User: How does a binder grip a surface where charged arginines, which favor water, lie beside exposed aromatic rings, which favor burial? My target is an ASCH domain-containing protein from unclassified Chloroflexota.

Its sequence: MSEAIVLAISAENAEAILSGERDRDHRRFPPKKLPARAYLAVVGTGSVIGECHLGEPERNTAKGWALPVTKPRRYRTPRPVTDYGLARIPRSFRYVEEG

The starting 94-residue minibinder: HREFRRLKAEATEFLEQFGGSYEDFVRFARRNGRRRARSGADVLAGFYRANGLAQWAEALEEEEFTGDSSALDRELNRQIRRVFNRLVRFILAQ

Reply: It has to cover the rings without stranding polar groups. All structures and outcomes here come from computational predictions assessed at the interface, not from measurements. Each mutant alters the template, meaning the best binder so far.

User: Alanine 59, in binder helix 4, touches target Arg28 and Phe29. What happens to binding with alanine 59 to tryptophan?

Reply: Predicted binding gets weaker. The mutant cannot be placed reliably, perhaps because the large ring does not fit where a methyl group did.

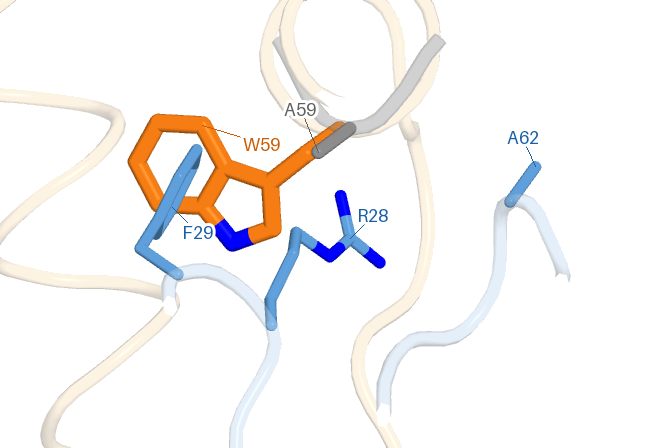
Alanine 59 to tryptophan, overlaid on the template's pose near target Arg28 and Phe29, with the old side chain gray, the new orange and target residues blue. Only one of the repeated predictions is pictured each time, with dashes for its possible hydrogen bonds; the discussion ignores those that don't recur across predictions.

User: Isoleucine 80, in helix 5, has no stable target contact. True or false: isoleucine 80 to methionine would favor binding.

Reply: True, as modelled, and this becomes the template. Methionine reaches target Phe29, probably because its unbranched chain is longer and more flexible. Binder Phe14 also gains contact with target Arg91.

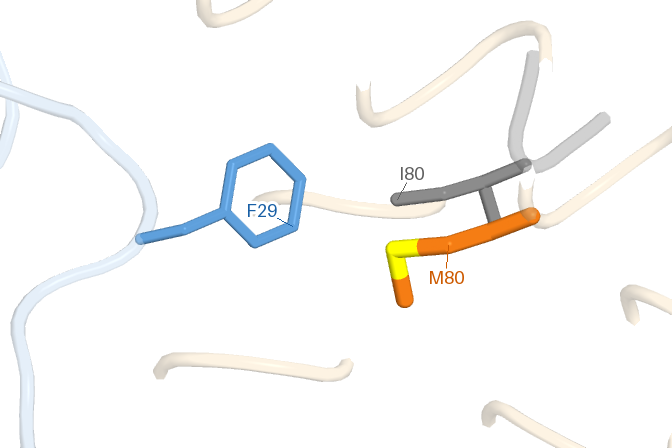
Isoleucine 80 to methionine, beside target Phe29.

User: In a binder loop, Phe65 rests on target Arg28, while Asp68 pairs with target Arg22 and hydrogen-bonds through its backbone to target Asn13. Does phenylalanine 65 to serine, with aspartate 68 to glycine, reduce affinity?

Reply: No, predicted affinity is about the same, so the template stays. Both positions lose their contacts, which suggests those are dispensable or their loss is offset.

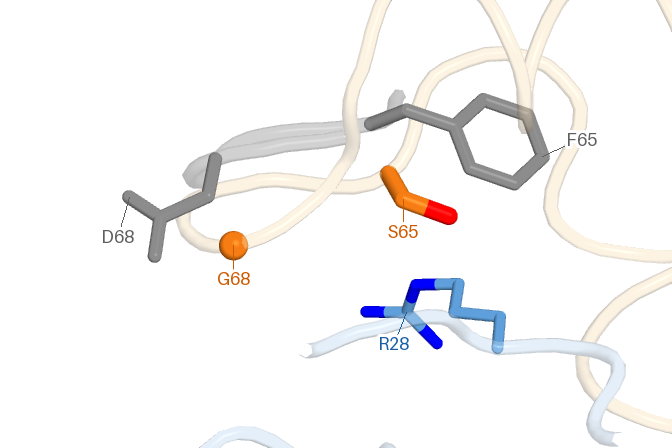
Phenylalanine 65 to serine and aspartate 68 to glycine near target Arg28, with the template overlaid on the new pose.

User: Leucine 60, in helix 4, only grazes target Phe29. Would leucine 60 to arginine, plus aspartate 68 to asparagine, compromise the hold?

Reply: Yes, severely in the prediction, which finds no dependable pose. Arginine may repel this positive surface, and asparagine cannot form the salt bridge, but neither mutation is tested alone.

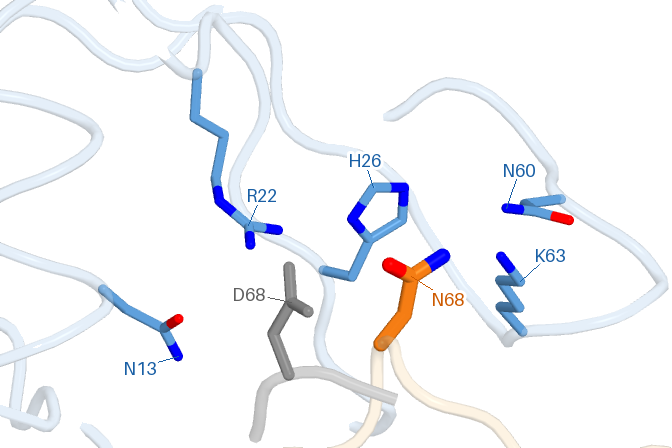
Aspartate 68 to asparagine, near target Asn13, Arg22 and His26.

User: In the binder's loops, Leu53 touches target Lys32 and Ser69 hydrogen-bonds to the backbone of target His26. Is the effect of leucine 53 to serine, with serine 69 to aspartate, positive, negative or null?

Reply: Strongly positive for predicted affinity, and both carry forward. Binder Ser53 makes no lasting contact, while Asp69 touches target Ile9 and hydrogen-bonds to target Ser10 and Asn13. That network plausibly outweighs repulsion from nearby target Asp25, though the gain belongs to the pair.

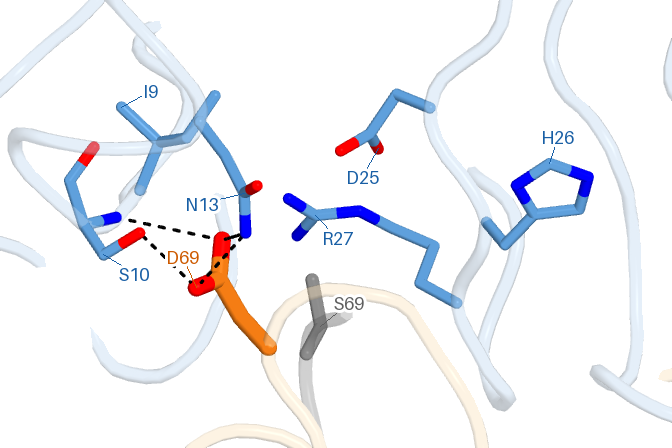
Serine 69 to aspartate, among target Ile9, Ser10, Asn13 and Asp25.

User: Categorise phenylalanine 65 to tyrosine, against target Arg28: affinity-enhancing, affinity-reducing or affinity-neutral.

Reply: Affinity-reducing, as computed. The ring still meets Arg28, but binder Asp69 loses target Ile9 and binder Leu72 loses target Ala8. Accommodating the hydroxyl may shift the loop.

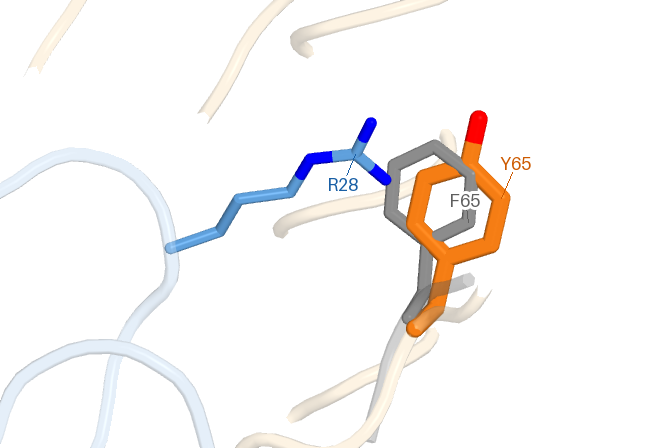
Phenylalanine 65 to tyrosine, beside target Arg28.

User: Leucine 76, in helix 5, lies against target Phe29. What happens with leucine 76 to valine?

Reply: Modelled binding weakens. Valine keeps Phe29 and adds target Arg91 and Ser92, but binder Gln17 and Trp56 each lose a hydrogen bond to the target's backbone. Branching closer to the helix may disturb the fit.

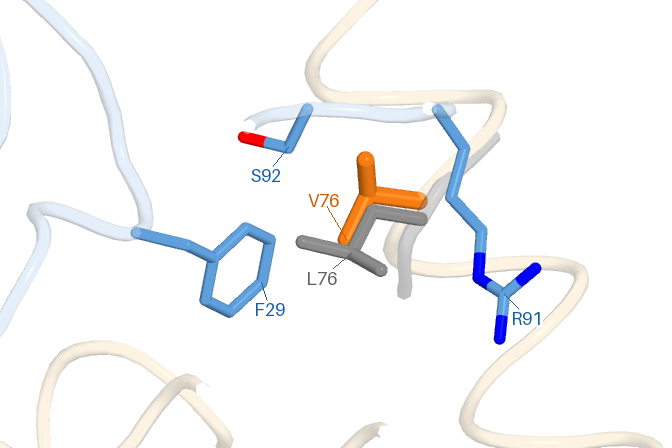
Leucine 76 to valine, near target Phe29, Arg91 and Ser92.

User: Neighbouring asparagine 77 also touches target Phe29. True or false: asparagine 77 to histidine would favor binding.

Reply: False; it is predicted to disfavor binding. Histidine retains that contact, yet the same two hydrogen bonds disappear, possibly because its bulk nudges the binder aside.

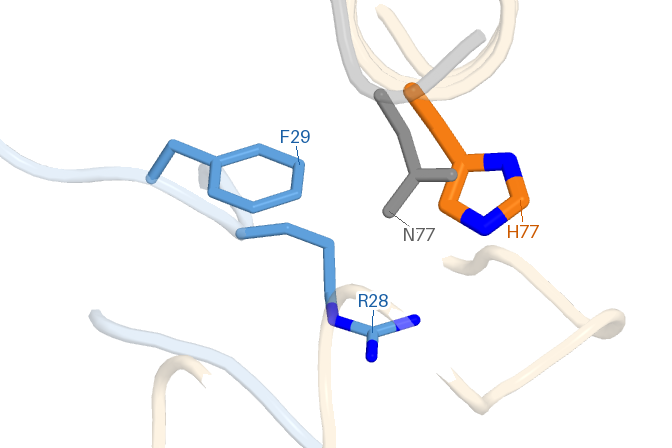
Asparagine 77 to histidine, near target Arg28 and Phe29.

User: Glutamate 16, in helix 1, just brushes target Tyr95. Does glutamate 16 to phenylalanine reduce affinity?

Reply: Yes, predicted affinity falls sharply. The ring finds no stable partner, and binder Gln17 loses its bond to target Arg91. Removing negative charge near a positive surface may contribute.

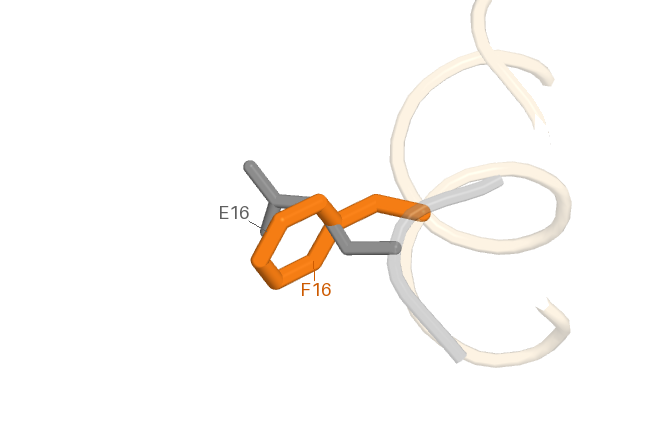
Glutamate 16 to phenylalanine, with no target residue close enough to draw.

User: Phenylalanine 18, on that helix, leans on target Lys32. Would phenylalanine 18 to alanine compromise the hold?

Reply: Unlikely; the hold is expected to tighten, and this becomes the template. Alanine hardly reaches Lys32, which now hydrogen-bonds to the backbone of binder Gly52. Removing the ring seemingly makes room for that bond.

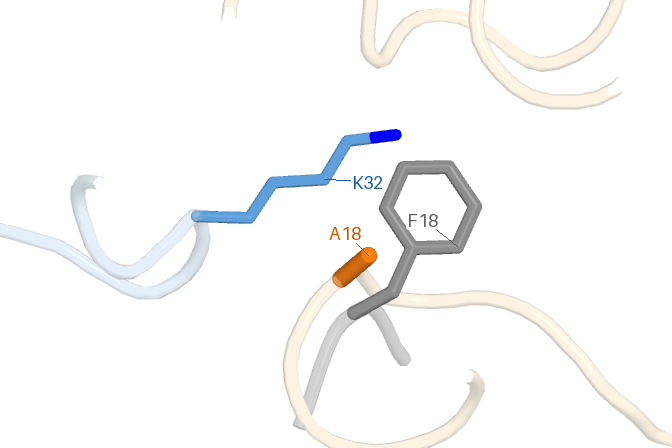
Phenylalanine 18 to alanine, beside target Lys32.

User: Glutamate 13, in helix 1, forms a salt bridge with target Arg94; glutamine 55, in helix 4, touches target Pro30 and Trp65. Is glutamate 13 to serine, with glutamine 55 to alanine, positive, negative or null?

Reply: Positive for computed affinity, and both join the template. Serine hydrogen-bonds to Arg94, and alanine keeps both ring contacts. A small, helix-favoring residue may suit that nonpolar patch, but the two contributions cannot be separated.

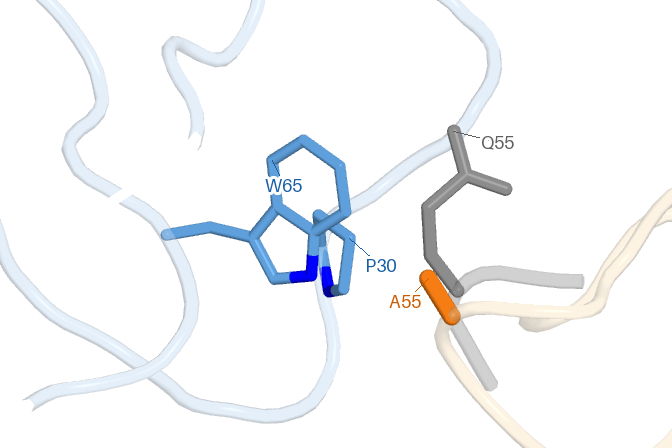
Glutamine 55 to alanine, against target Pro30 and Trp65.

User: Tryptophan 56, in helix 4, contacts target Phe29 and Phe93 and hydrogen-bonds to Pro30's backbone. Aspartate 73, in helix 5, contacts target Arg27 and hydrogen-bonds to Arg28's backbone. Categorise tryptophan 56 to glutamate with aspartate 73 to glutamine.

Reply: Strongly affinity-reducing in the prediction, with no trustworthy placement. Losing aromatic packing, a well-placed carboxylate, or both could explain it.

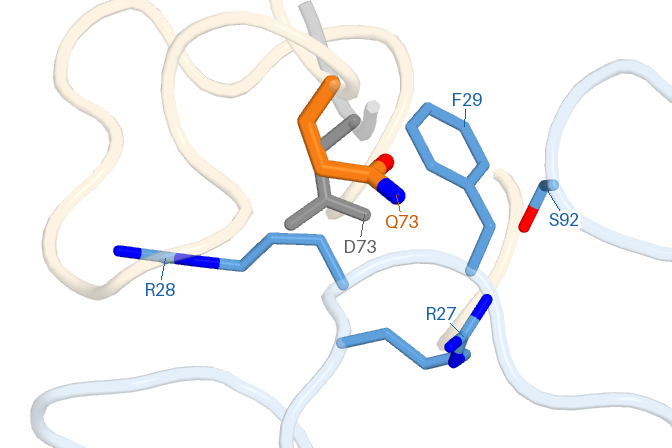
Aspartate 73 to glutamine, overlaid on the template's pose near target Arg27, Arg28 and Phe29.

User: Glycine 46, in helix 3, has no regular target partner, while phenylalanine 65 now touches target Arg28 and Phe29. What happens with glycine 46 to alanine plus phenylalanine 65 to glutamate?

Reply: Predicted binding gets weaker. Neither new residue holds a contact, and binder Glu62 loses its salt bridge to target Arg28. Since the earlier mutant carrying Ser65 is tolerated, ring loss alone may not be the cause.

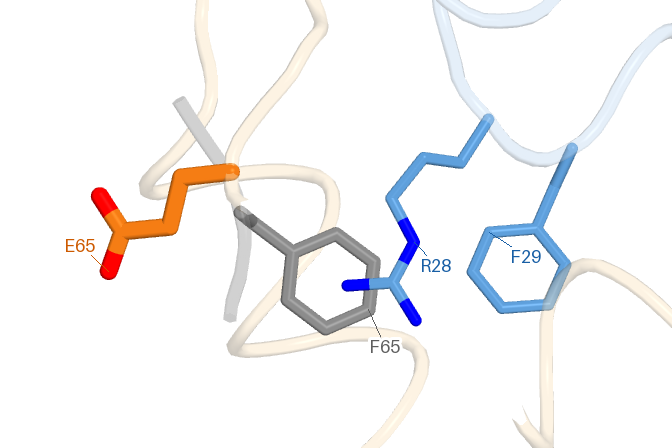
Phenylalanine 65 to glutamate, near target Arg28 and Phe29.

User: Binder Ala55 meets target Pro30 and Trp65, and binder Asp68 pairs with target Arg22. True or false: alanine 55 to tryptophan, with aspartate 68 to tryptophan, would favor binding.

Reply: False; modelled binding suffers. Binder Trp55 adds target Pro57, while binder Trp68 lies against target Arg22 and His26. The extra packing may not repay the added bulk and lost salt bridge.

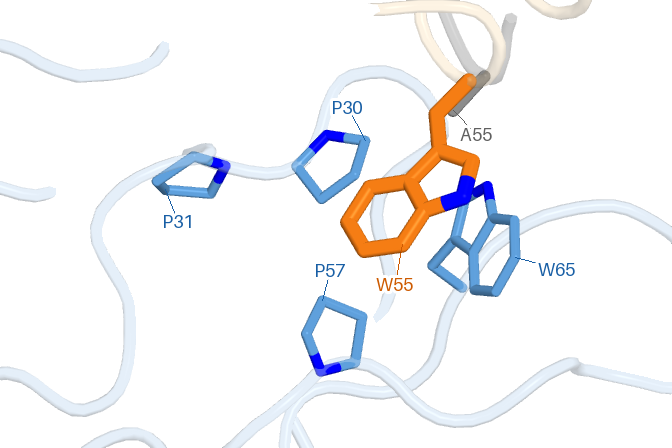
Alanine 55 to tryptophan, near target Pro30, Pro57 and Trp65.

User: Leucine 72, in helix 5, nestles against target Ala8, Ile9 and Val43. Does leucine 72 to glutamate reduce affinity?

Reply: Yes, computed affinity drops. Glutamate keeps only Ala8, probably because this nonpolar patch cannot compensate a carboxylate for leaving water.

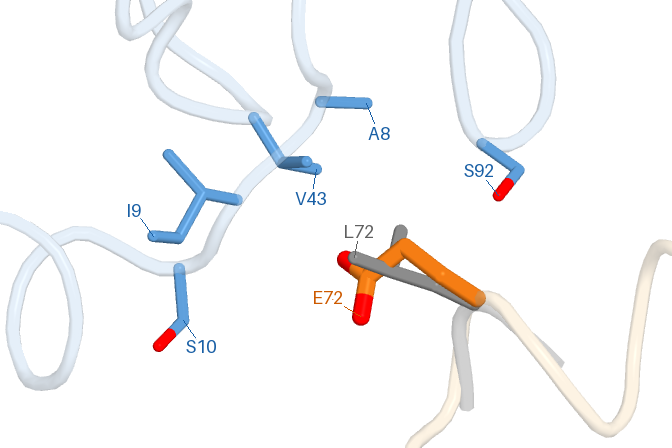
Leucine 72 to glutamate, near target Ala8, Ile9 and Val43.

User: Glutamate 58, in helix 4, forms a salt bridge with target Arg59. Would glutamate 58 to tryptophan compromise the hold?

Reply: Yes, the predicted hold loosens greatly. Tryptophan settles against target Gly64 instead, apparently a poor exchange for the charge pair.

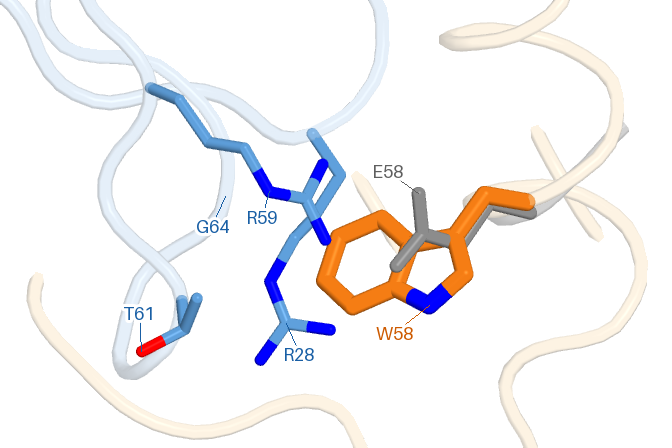
Glutamate 58 to tryptophan, near target Arg59 and Gly64.

User: Back beside target Phe29, is the effect of leucine 76 to isoleucine positive, negative or null?

Reply: Strongly negative for predicted affinity. Like valine, isoleucine touches target Phe29, Arg91 and Ser92, so the contacts alone don't explain the loss. Both branch at the beta carbon, which may suit this helical position poorly.

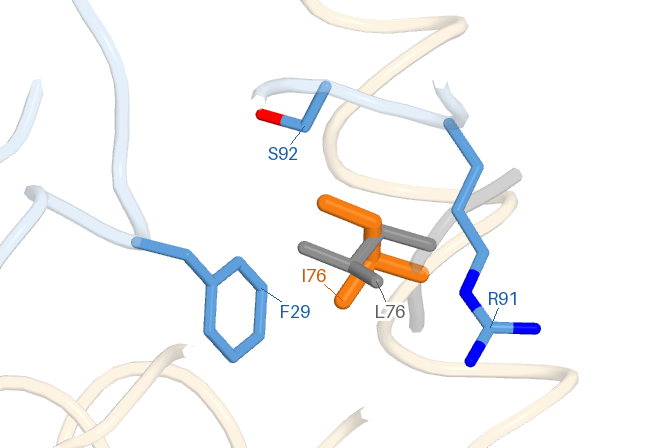
Leucine 76 to isoleucine, near target Phe29, Arg91 and Ser92.

User: Alanine 18 scarcely meets target Lys32. Categorise alanine 18 to tyrosine.

Reply: Strongly affinity-reducing, as modelled. Tyrosine only skims Lys32, and that lysine's bond to binder Gly52 disappears. As with phenylalanine, a ring here seems to obstruct it.

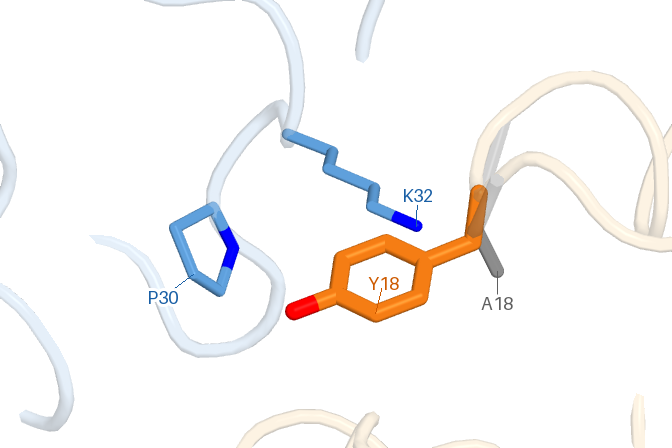
Alanine 18 to tyrosine, near target Pro30 and Lys32.

User: Phenylalanine 14, in helix 1, rests against target Arg91. What happens with phenylalanine 14 to glutamate?

Reply: Predicted binding gets much weaker, and no reliable pose emerges. An opposite charge apparently cannot replace the ring, which may also support the binder's own fold.

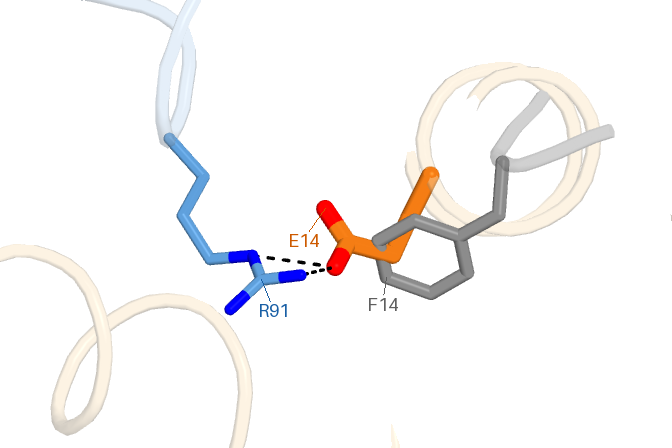
Phenylalanine 14 to glutamate, beside target Arg91.

User: Which design ranks best overall?

Reply: The one combining isoleucine 80 to methionine, leucine 53 to serine, serine 69 to aspartate, phenylalanine 18 to alanine, glutamate 13 to serine and glutamine 55 to alanine. Its predicted binding is far better than the start's, and its interface is modelled with confidence.

Its sequence: HREFRRLKAEATSFLEQAGGSYEDFVRFARRNGRRRARSGADVLAGFYRANGSAAWAEALEEEEFTGDDSALDRELNRQMRRVFNRLVRFILAQ

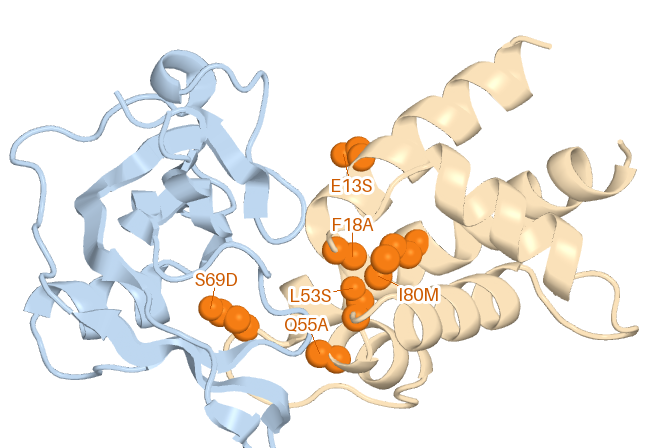
The final complex, with the target pale blue, the binder pale orange and side chains that differ from the start as orange spheres.

User: What does this target want from a binder?

Reply: The predictions favor surrounding target Phe29 with closely fitted binder side chains: aromatic Trp56, small Ala59, Leu76, Asn77 and flexible Met80. They also favor nonpolar Leu72 on target Ala8, Ile9 and Val43, and the Phe14 ring on target Arg91.

Around that core, they favor specific polar partners. Binder Glu58 and Glu62 pair with target Arg59 and Arg28, binder Asp69 bonds to target Ser10 and Asn13, and binder Gln17 and Asp73 engage the target's backbone. Alanine at binder position 18 appears to leave target Lys32 room for a hydrogen bond. Support for binder Ser13, Ser53, Ala55, Trp56, Asp69 and Asp73 comes only from paired mutations.

In the binder, the predictions disfavor large rings at 16, 18, 58 and 59, tyrosine at 65, histidine at 77, beta branching at 76, and glutamate in place of nonpolar packing at 14 or 72.